# A two-helix minibinder on the strands of a Sphingobium DUF2490 protein

A tryptophan near the end of the target chain offered a binder two things at once: a broad ring to lean against and a nitrogen that can donate a hydrogen bond. It belonged to a largely hydrophobic stretch of strands on a DUF2490 domain-containing protein from Sphingobium, the target for this 71-residue minibinder. Nothing was tested at the bench, so every structure and every change in binding here is a model's prediction.

Target sequence: MMFAMREYICPTALAMLVLPFSARAADQEAQTWISAGGVAQIDDNDRVGIETSYRLRPADDQLLQRITLDHRIADGVQLGGGFAFVTSRKQKEMRFHQQLIIDLGVLQSRTRLEQRYIDSAARPAWRLRERIQLDIPLEKQRKWFLLTSAEFFFELHKPSAVQDSELVTTRQLIGLRHVLTPQLGIQLSYMRQHSFPDDRPDEVVHVPWLAIAWRL

Starting binder: MSSSSSSSEKELRKALIRLSIAMIELIIKKFEEFKESVKENSGDKDLVEFLEAGIKLLKIIKKAFERKLEE

In silico complex, binder last:
């Protein structure tokens, strides 16, 4: 007798977190991401997050700078938003987003609806993204964690969002997070990004990623 | 004696708060640069007003971190 989930929920989620999508004739690229960021509890219900990420890319390096503000609306549920600047030599993007974060033990769901102003565009590009993340302690002292996630990106356009809503990018991540002090941790991970552009080959990016994170 | 360990934690916390303030200041600067770009390129007055409100919010957040530094 198979004990499968229904359970399809757990093993399916895990499979989507670790299995790469097949990408025949895909363009391949390597990047390295180095990030630093932190979160501060401003009061009982409000949290500010900040992040800087420098992305070493073959053609044009990219810098991301983000700030978020999240409000706890229920136990394990936060509603918030943020701003990001994503810049390179060839492109500048201002990004606004709204987000919902749901924490269930080691599992986190993060939903973001984004408005992206790319270069001199007069109107934003709309994008929906969903991240499912597991942050699993590997030992009783909770100094080491296995981190794995999958994130799905859907392009939307205001007048035709229903018609043109489609998956355009996925990210799958696995890594280790180490707690150095109660306020400071580091993360070393691998992320695979797979994009599905129209009328072009798929793009696969392989990303070793080093991050430093603090909590205030 | 735990006072040296407590002192090290206080210094680390202060350093992380100062780093956070510096990162917020950089974000404010980028926000102001984007606002000026919108004024020069599209002239969208509603977006400029939204960005000005965003800068005010970022400055309030920065003040909150500055208060934590004094704790």
């Amino acid at each position: 007798m198979m004990f499968a989930m229904r359970e399809y929920i757990c093993p399916t989620a895990l499979a989507m977190l670790v299995l790469p999508f097949s990408a025949r004739a895909a363009d391949q690229e390597a990047q390295t991401w180095i990030s630093a960021g932190g979160v501060a509890q401003i009061d009982d219900n409000d949290r500010v997050g900040i992040e800087t990420s420098y992305r070493l890319r073959p053609a044009d390096d990219q810098l991301l700078q983000r700030i978020t503000l999240d409000h706890r609306i229920a136990d394990g549920v936060q509603l918030g938003g943020g701003f990001a600047f994503v810049t390179s030599r060839k492109q500048k993007e201002m990004r606004f987003h709204q987000q919902l974060i749901i924490d269930l033990g080691v599992l986190q769901s993060r939903t973001r609806l984004e408005q992206r102003y790319i270069d001199s565009a007069a109107r934003p590009a709309w994008r929906l993204r969903e991240r499912i993340q597991l942050d699993i302690p590997l030992e009783k002292q909770r100094k080491w964690f296995l981190l794995t996630s999958a994130e799905f990106f859907f392009e939307l356009h205001k007048p035709s969002a229903v018609q043109d809503s489609e998956l355009v990018t996925t990210r799958q991540l696995i890594g280790l997070r180490h707690v150095l002090t109660p306020q400071l941790g580091i993360q070393l991970s691998y992320m695979r990004q797979h994009s599905f552009p129209d009328d072009r080959p798929d793009e696969v990016v392989h990303v070793p990623w080093l991050a430093i994170a603090w909590r205030l | 004696m735990s006072s040296s360990s407590s002192s090290s934690e206080k210094e680390l916390r202060k350093a992380l708060i100062r780093l956070s303030i510096a990162m917020i200041e950089l974000i404010i600067k980028k926000f102001e640069e984007f606002k000026e770009s919108v004024k020069e390129n599209s002239g969208d007055k509603d977006l400029v007003e939204f960005l000005e409100a965003g800068i005010k919010l970022l400055k309030i957040i920065k003040k909150a971190f500055e208060r934590k530094l004094e704790e």

The binder's helix 1 ran from that tryptophan, target W214, to an aromatic patch around target F83, F85, F96 and Y117. Helix 2 returned from the patch toward target V48 and A40. A script chose the changes, and each mutant was compared with the parent, the best design up to then.

## Along the two helices

L26->A/K68->M gave a predicted gain and became the parent. On helix 2, the lysine had hydrogen-bonded to the backbone of target Q41, whereas the methionine lay against target A40 and L216. Position 26, on helix 1, only grazed target Q65 before and after. An uncharged chain plausibly suited those nonpolar neighbors, but the changes came together, so neither could take the credit.

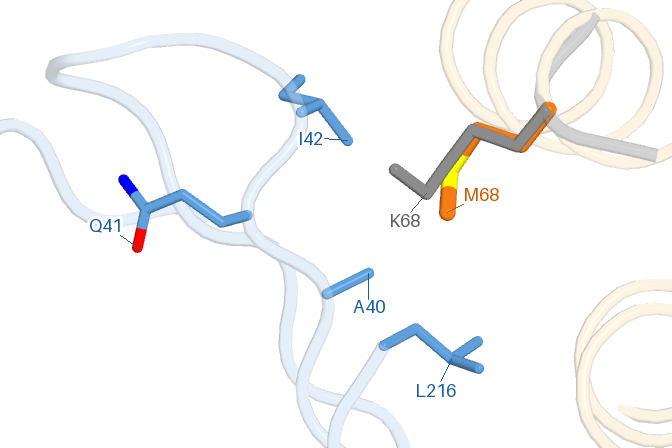
K68->M near target A40, Q41, I42 and L216, with the old side chain gray, the new one orange and target residues blue. In every panel, a dashed line is a polar contact in that particular model; the text follows the consensus of the predictions, so the two can differ.

With L47->G, predicted affinity was lower. This helix 2 leucine had rested on target Y117, and glycine had no side chain to replace it. Binder F34 also lost target F85, and binder F50 lost target F83, suggesting that the leucine helped seat the surrounding cluster.

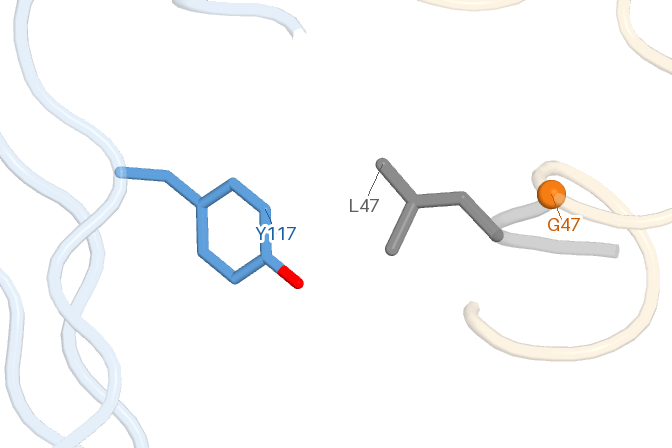
L47->G beside target Y117.

I17->M/F31->E produced a large predicted loss. In helix 1, I17 had touched target L216, and F31 had nestled among target F83, F85 and F96. The model could not place the mutant with confidence. Burying a carboxylate among phenylalanines is the likelier culprit, though it was not tested alone.

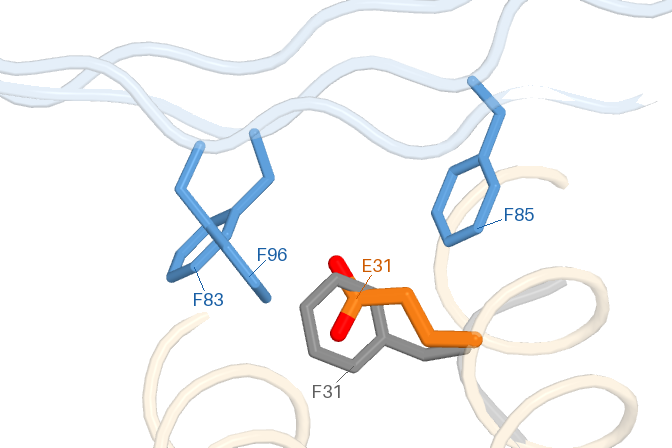
F31->E among target F83, F85 and F96, with the mutant laid onto the parent's pose.

F65->K was far less likely to bind, by the model. The helix 2 phenylalanine had covered target A40 and V48, and no reliable arrangement emerged without it. Those small hydrocarbon side chains probably offered nothing to compensate a buried charge.

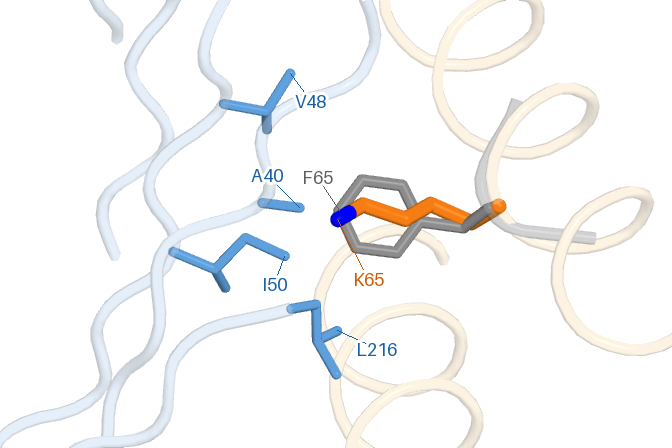
F65->K near target A40, V48, I50 and L216, with the mutant laid onto the parent's pose.

## The rim and the hydrophobic face

N41->T left predicted binding essentially unchanged, and the parent stayed. The asparagine, late in helix 1, had only brushed target S120, and the threonine found no lasting partner. There seemed to be little at stake here.

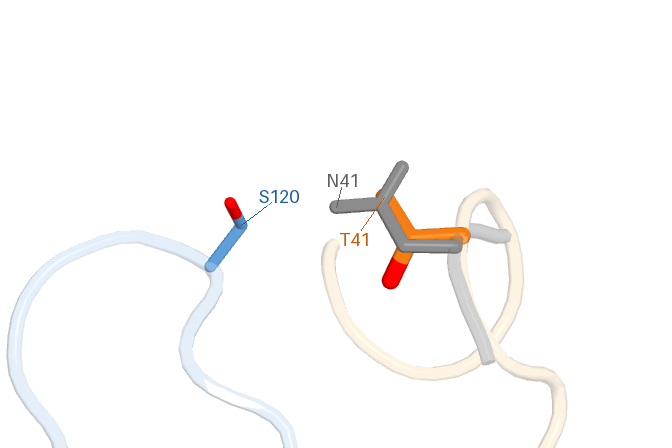
N41->T near target S120.

Predicted affinity also held about level with I17->W/F50->M, which was not kept. The tryptophan retained target L216 and reached target A40, while binder M68 lost both. On helix 2, the methionine kept the phenylalanine's contact with target F96 but gave up target F83. Elsewhere, binder L16 met target L216 and binder S37 hydrogen-bonded to target S120. Gains and losses may have canceled.

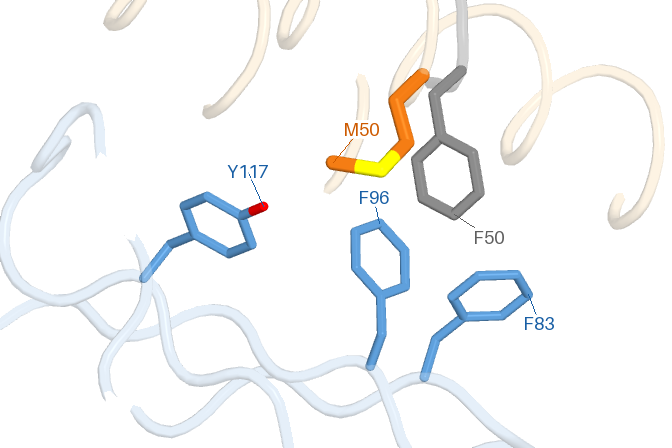
F50->M near target F83, F96 and Y117.

For L19->V/I24->Q, predicted binding was sharply reduced. Both positions are in helix 1, where L19 had leaned on target W214 and I24 had skimmed target I50 and I67. The mutant's placement was too uncertain to read new contacts from. Valine may have fitted the ring poorly, or glutamine may have been too polar for the isoleucines.

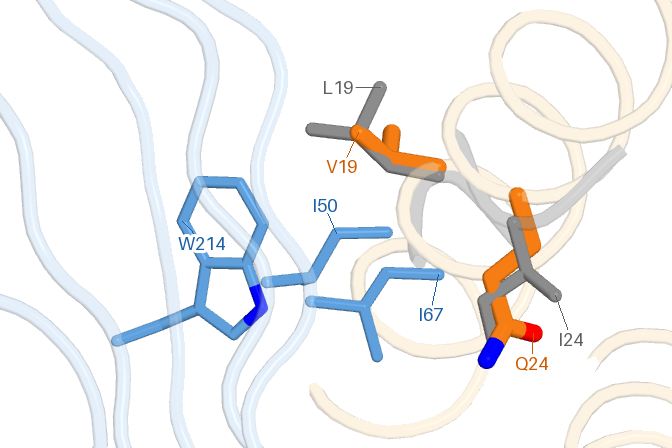
L19->V/I24->Q near target I50, I67 and W214.

L47->V brought a predicted loss. Like glycine, valine failed to hold target Y117, and binder F50 again lost target F83. Being hydrophobic was apparently not enough: this position seemed to need leucine's reach, and perhaps its greater comfort in a helix.

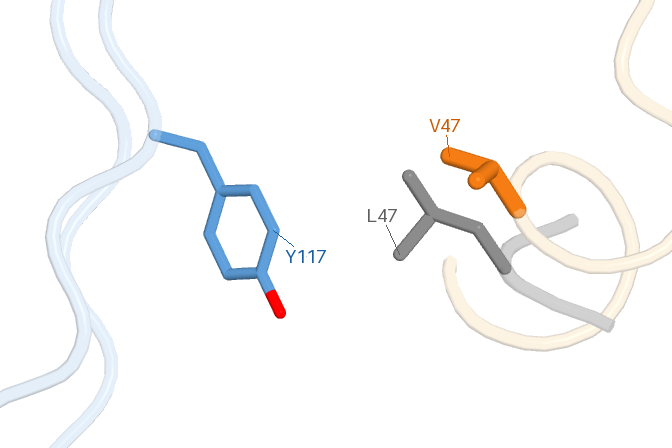
L47->V beside target Y117.

S42->T made no real difference to predicted affinity and was set aside. Neither side chain at this end of helix 1 engaged the target steadily, so the extra methyl group presumably had nothing to meet.

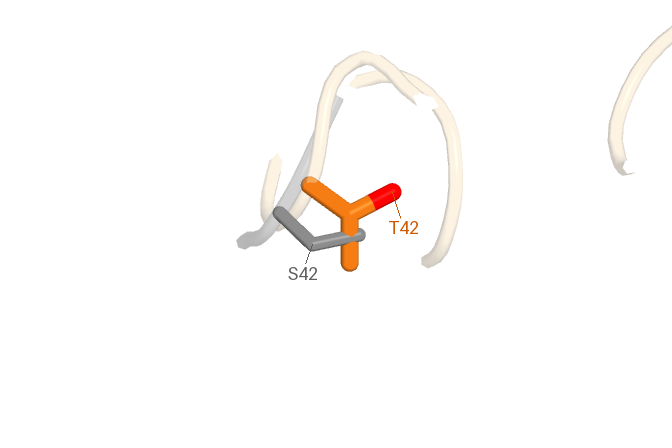
S42->T, with no target residue close enough to be drawn.

## Around target F85 and the ends of the site

A26->T/K30->W was about as likely to bind as the parent, by the model, and did not replace it. Position 26 still only grazed target Q65. One turn along helix 1, the lysine had lain against target Q65 and F85; the tryptophan kept F85 and hydrogen-bonded to Q65. Meanwhile binder F34 traded target F85 for F96, and binder M68 lost target A40, possibly offsetting the new bond.

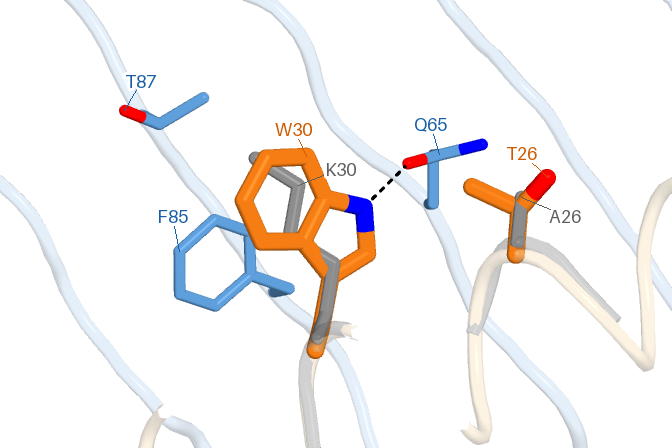
A26->T/K30->W near target Q65, F85 and T87.

Predicted affinity was much lower with F34->H. This helix 1 phenylalanine had sat against target F85, M94 and Y117, and the mutant could not be confidently positioned. Histidine is also a flat ring, but its polar nitrogens were probably a poor match for such a greasy patch.

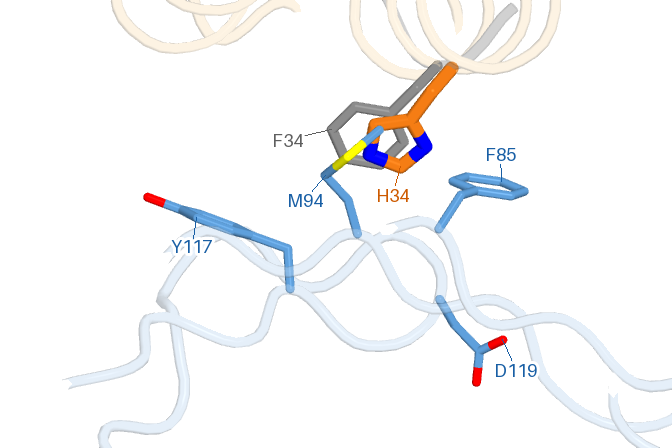
F34->H near target F85, M94, Y117 and D119.

M68->N left predicted binding about where it was, so methionine stayed. The asparagine gave up target A40 and L216 without finding another stable contact. Those methionine contacts therefore seemed to count for little. The earlier gain may instead have come from removing the lysine or from L26->A.

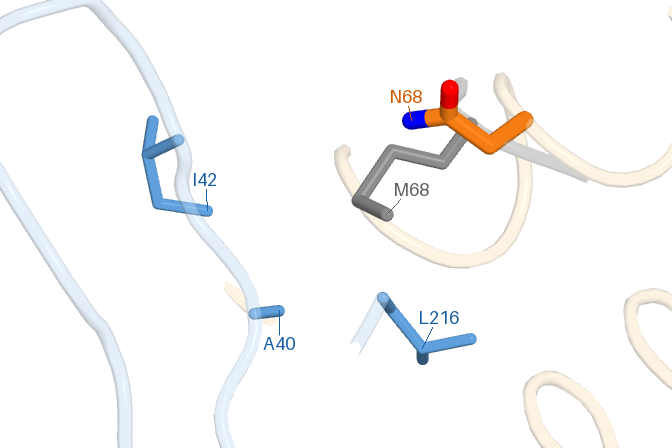
M68->N near target A40, I42 and L216.

I17->L/L19->Y led to a steep predicted loss. Position 17 kept target L216, and the tyrosine kept target W214 while adding target I50 and a hydrogen bond to target T52. However, binder S20 lost its hydrogen bond to W214, binder L12 left target T181, and binder M23 exchanged T52 for target Q65. Binder L16 and I27 picked up target L216 and F83, respectively. The bulkier ring may have nudged helix 1 out of place, but the contacts do not fully explain so large a drop, and neither change was tried alone.

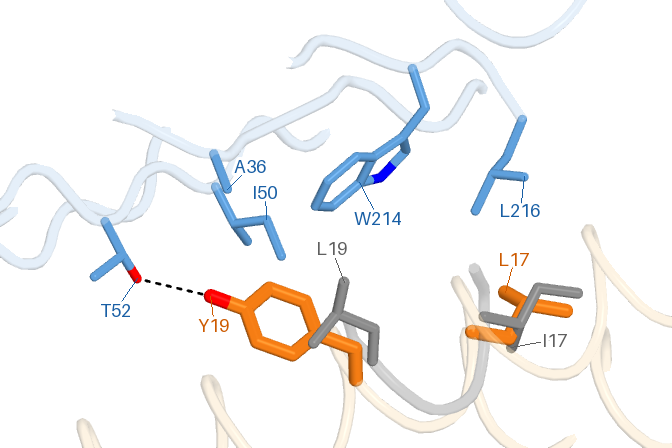
I17->L/L19->Y near target A36, I50, T52, W214 and L216.

With F34->M, predicted binding was reduced, though less than with histidine. Methionine held on to target F85 and M94 but missed Y117. Binder I27 lost target R66 and binder F50 lost target F83, while binder L12 gained target L184. Together, the two substitutions suggested that this spot preferred a side chain both nonpolar and aromatic.

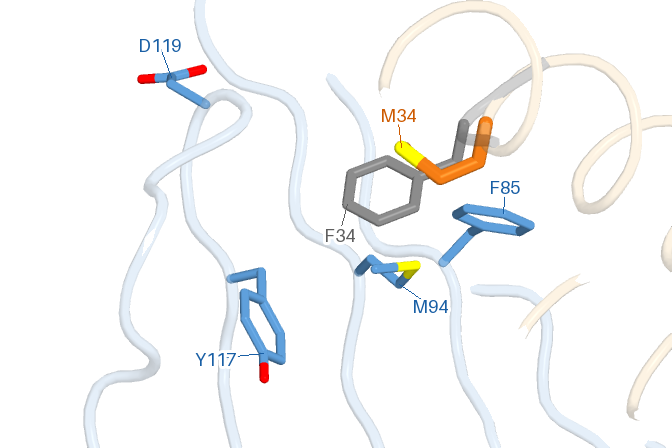
F34->M near target F85, M94, Y117 and D119.

## The middle of helix 1

K30->L was roughly neutral for predicted affinity and was not carried forward. Leucine touched target Q65 and F85 just as lysine had. The lysine's hydrocarbon stem, more than its charge, was probably what served here, which would also fit the tolerance for tryptophan.

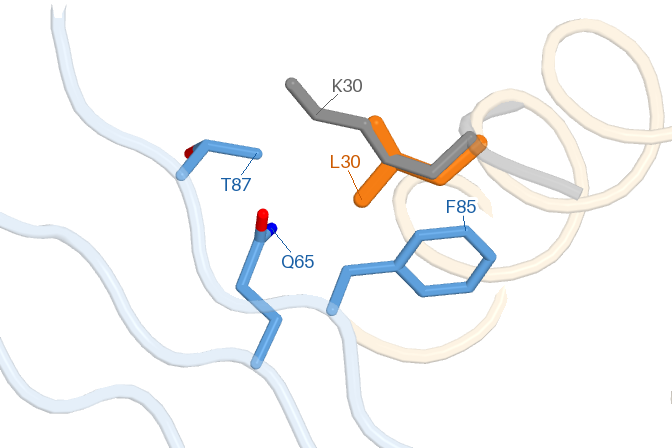
K30->L near target Q65, F85 and T87.

Predicted binding was improved by I27->F, which became the parent. The isoleucine had contacted target Q65, R66 and I67; the phenylalanine kept these and extended to target F83, A84 and F85. The ring likely filled spare room and bridged to the aromatic patch. Around it, binder I24 settled on target I67, binder K30 hydrogen-bonded to target Q65, and binder A64 met target I42. Binder M23 let go of target E51 and T52, and binder I61 of target I67.

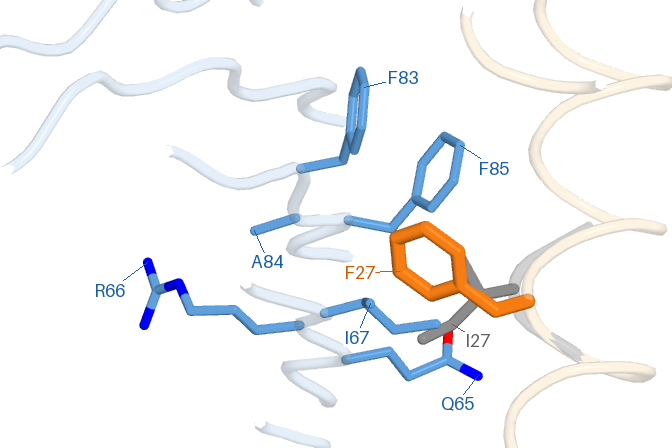
I27->F against target Q65, R66, I67, F83, A84 and F85.

M23->Q had lower predicted affinity than this new parent. Glutamine kept methionine's contacts with target I50 and W214 and added a hydrogen bond to target T52, while binder F34 regained target Y117. The contacts alone do not account for the loss. One hydrogen bond may not have repaid the cost of taking an amide out of water.

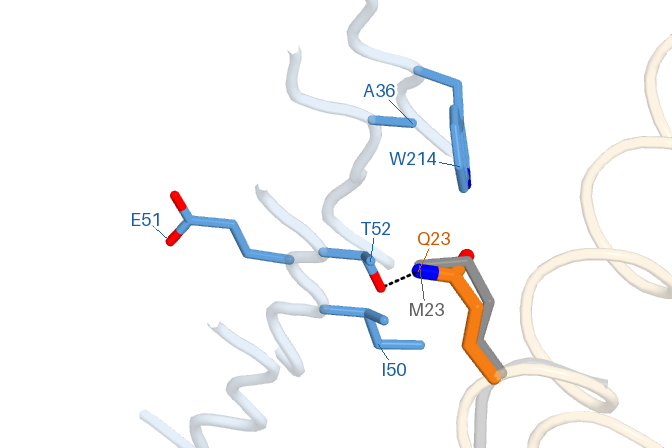
M23->Q near target A36, I50, E51, T52 and W214.

## What the target wants

The best design carried L26->A/I27->F/K68->M. By the model, it was far more likely to bind than the starting design, and its interface was predicted with confidence.

Final binder: MSSSSSSSEKELRKALIRLSIAMIEAFIKKFEEFKESVKENSGDKDLVEFLEAGIKLLKIIKKAFERMLEE

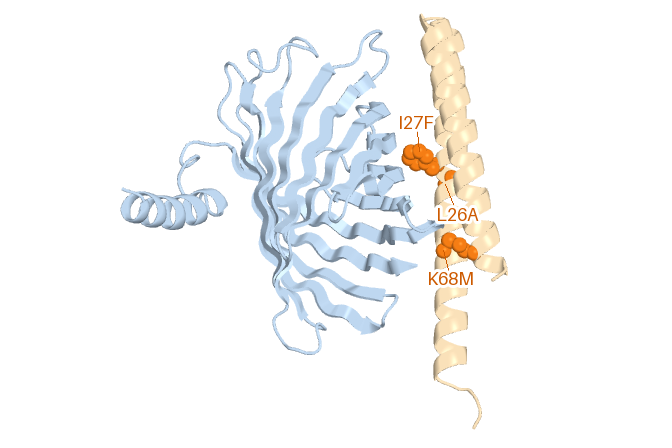
The whole final complex, with the target pale blue, the binder pale orange and side chains that differ from the start as orange spheres.

The predictions favored a continuous nonpolar face, with phenylalanines at binder 27, 31 and 34 around target F85 and another at binder 65 over target A40, V48 and I50. They favored leucine at binder 47, long enough to reach target Y117. Around target W214, they favored keeping the binder's M23, L19 and hydrogen-bonding S20. The evidence for binder 19 and 31 came only from paired changes, and S20 itself was never varied.

Binder 41, 42 and 68 accepted polar side chains, and binder 30 accepted varied ones with enough hydrocarbon to meet target F85. The things to avoid, by these predictions, were charged or polar groups in the hydrophobic core, shorter side chains at binder 47, and giving up a nonpolar fit for the sake of a hydrogen bond to target T52.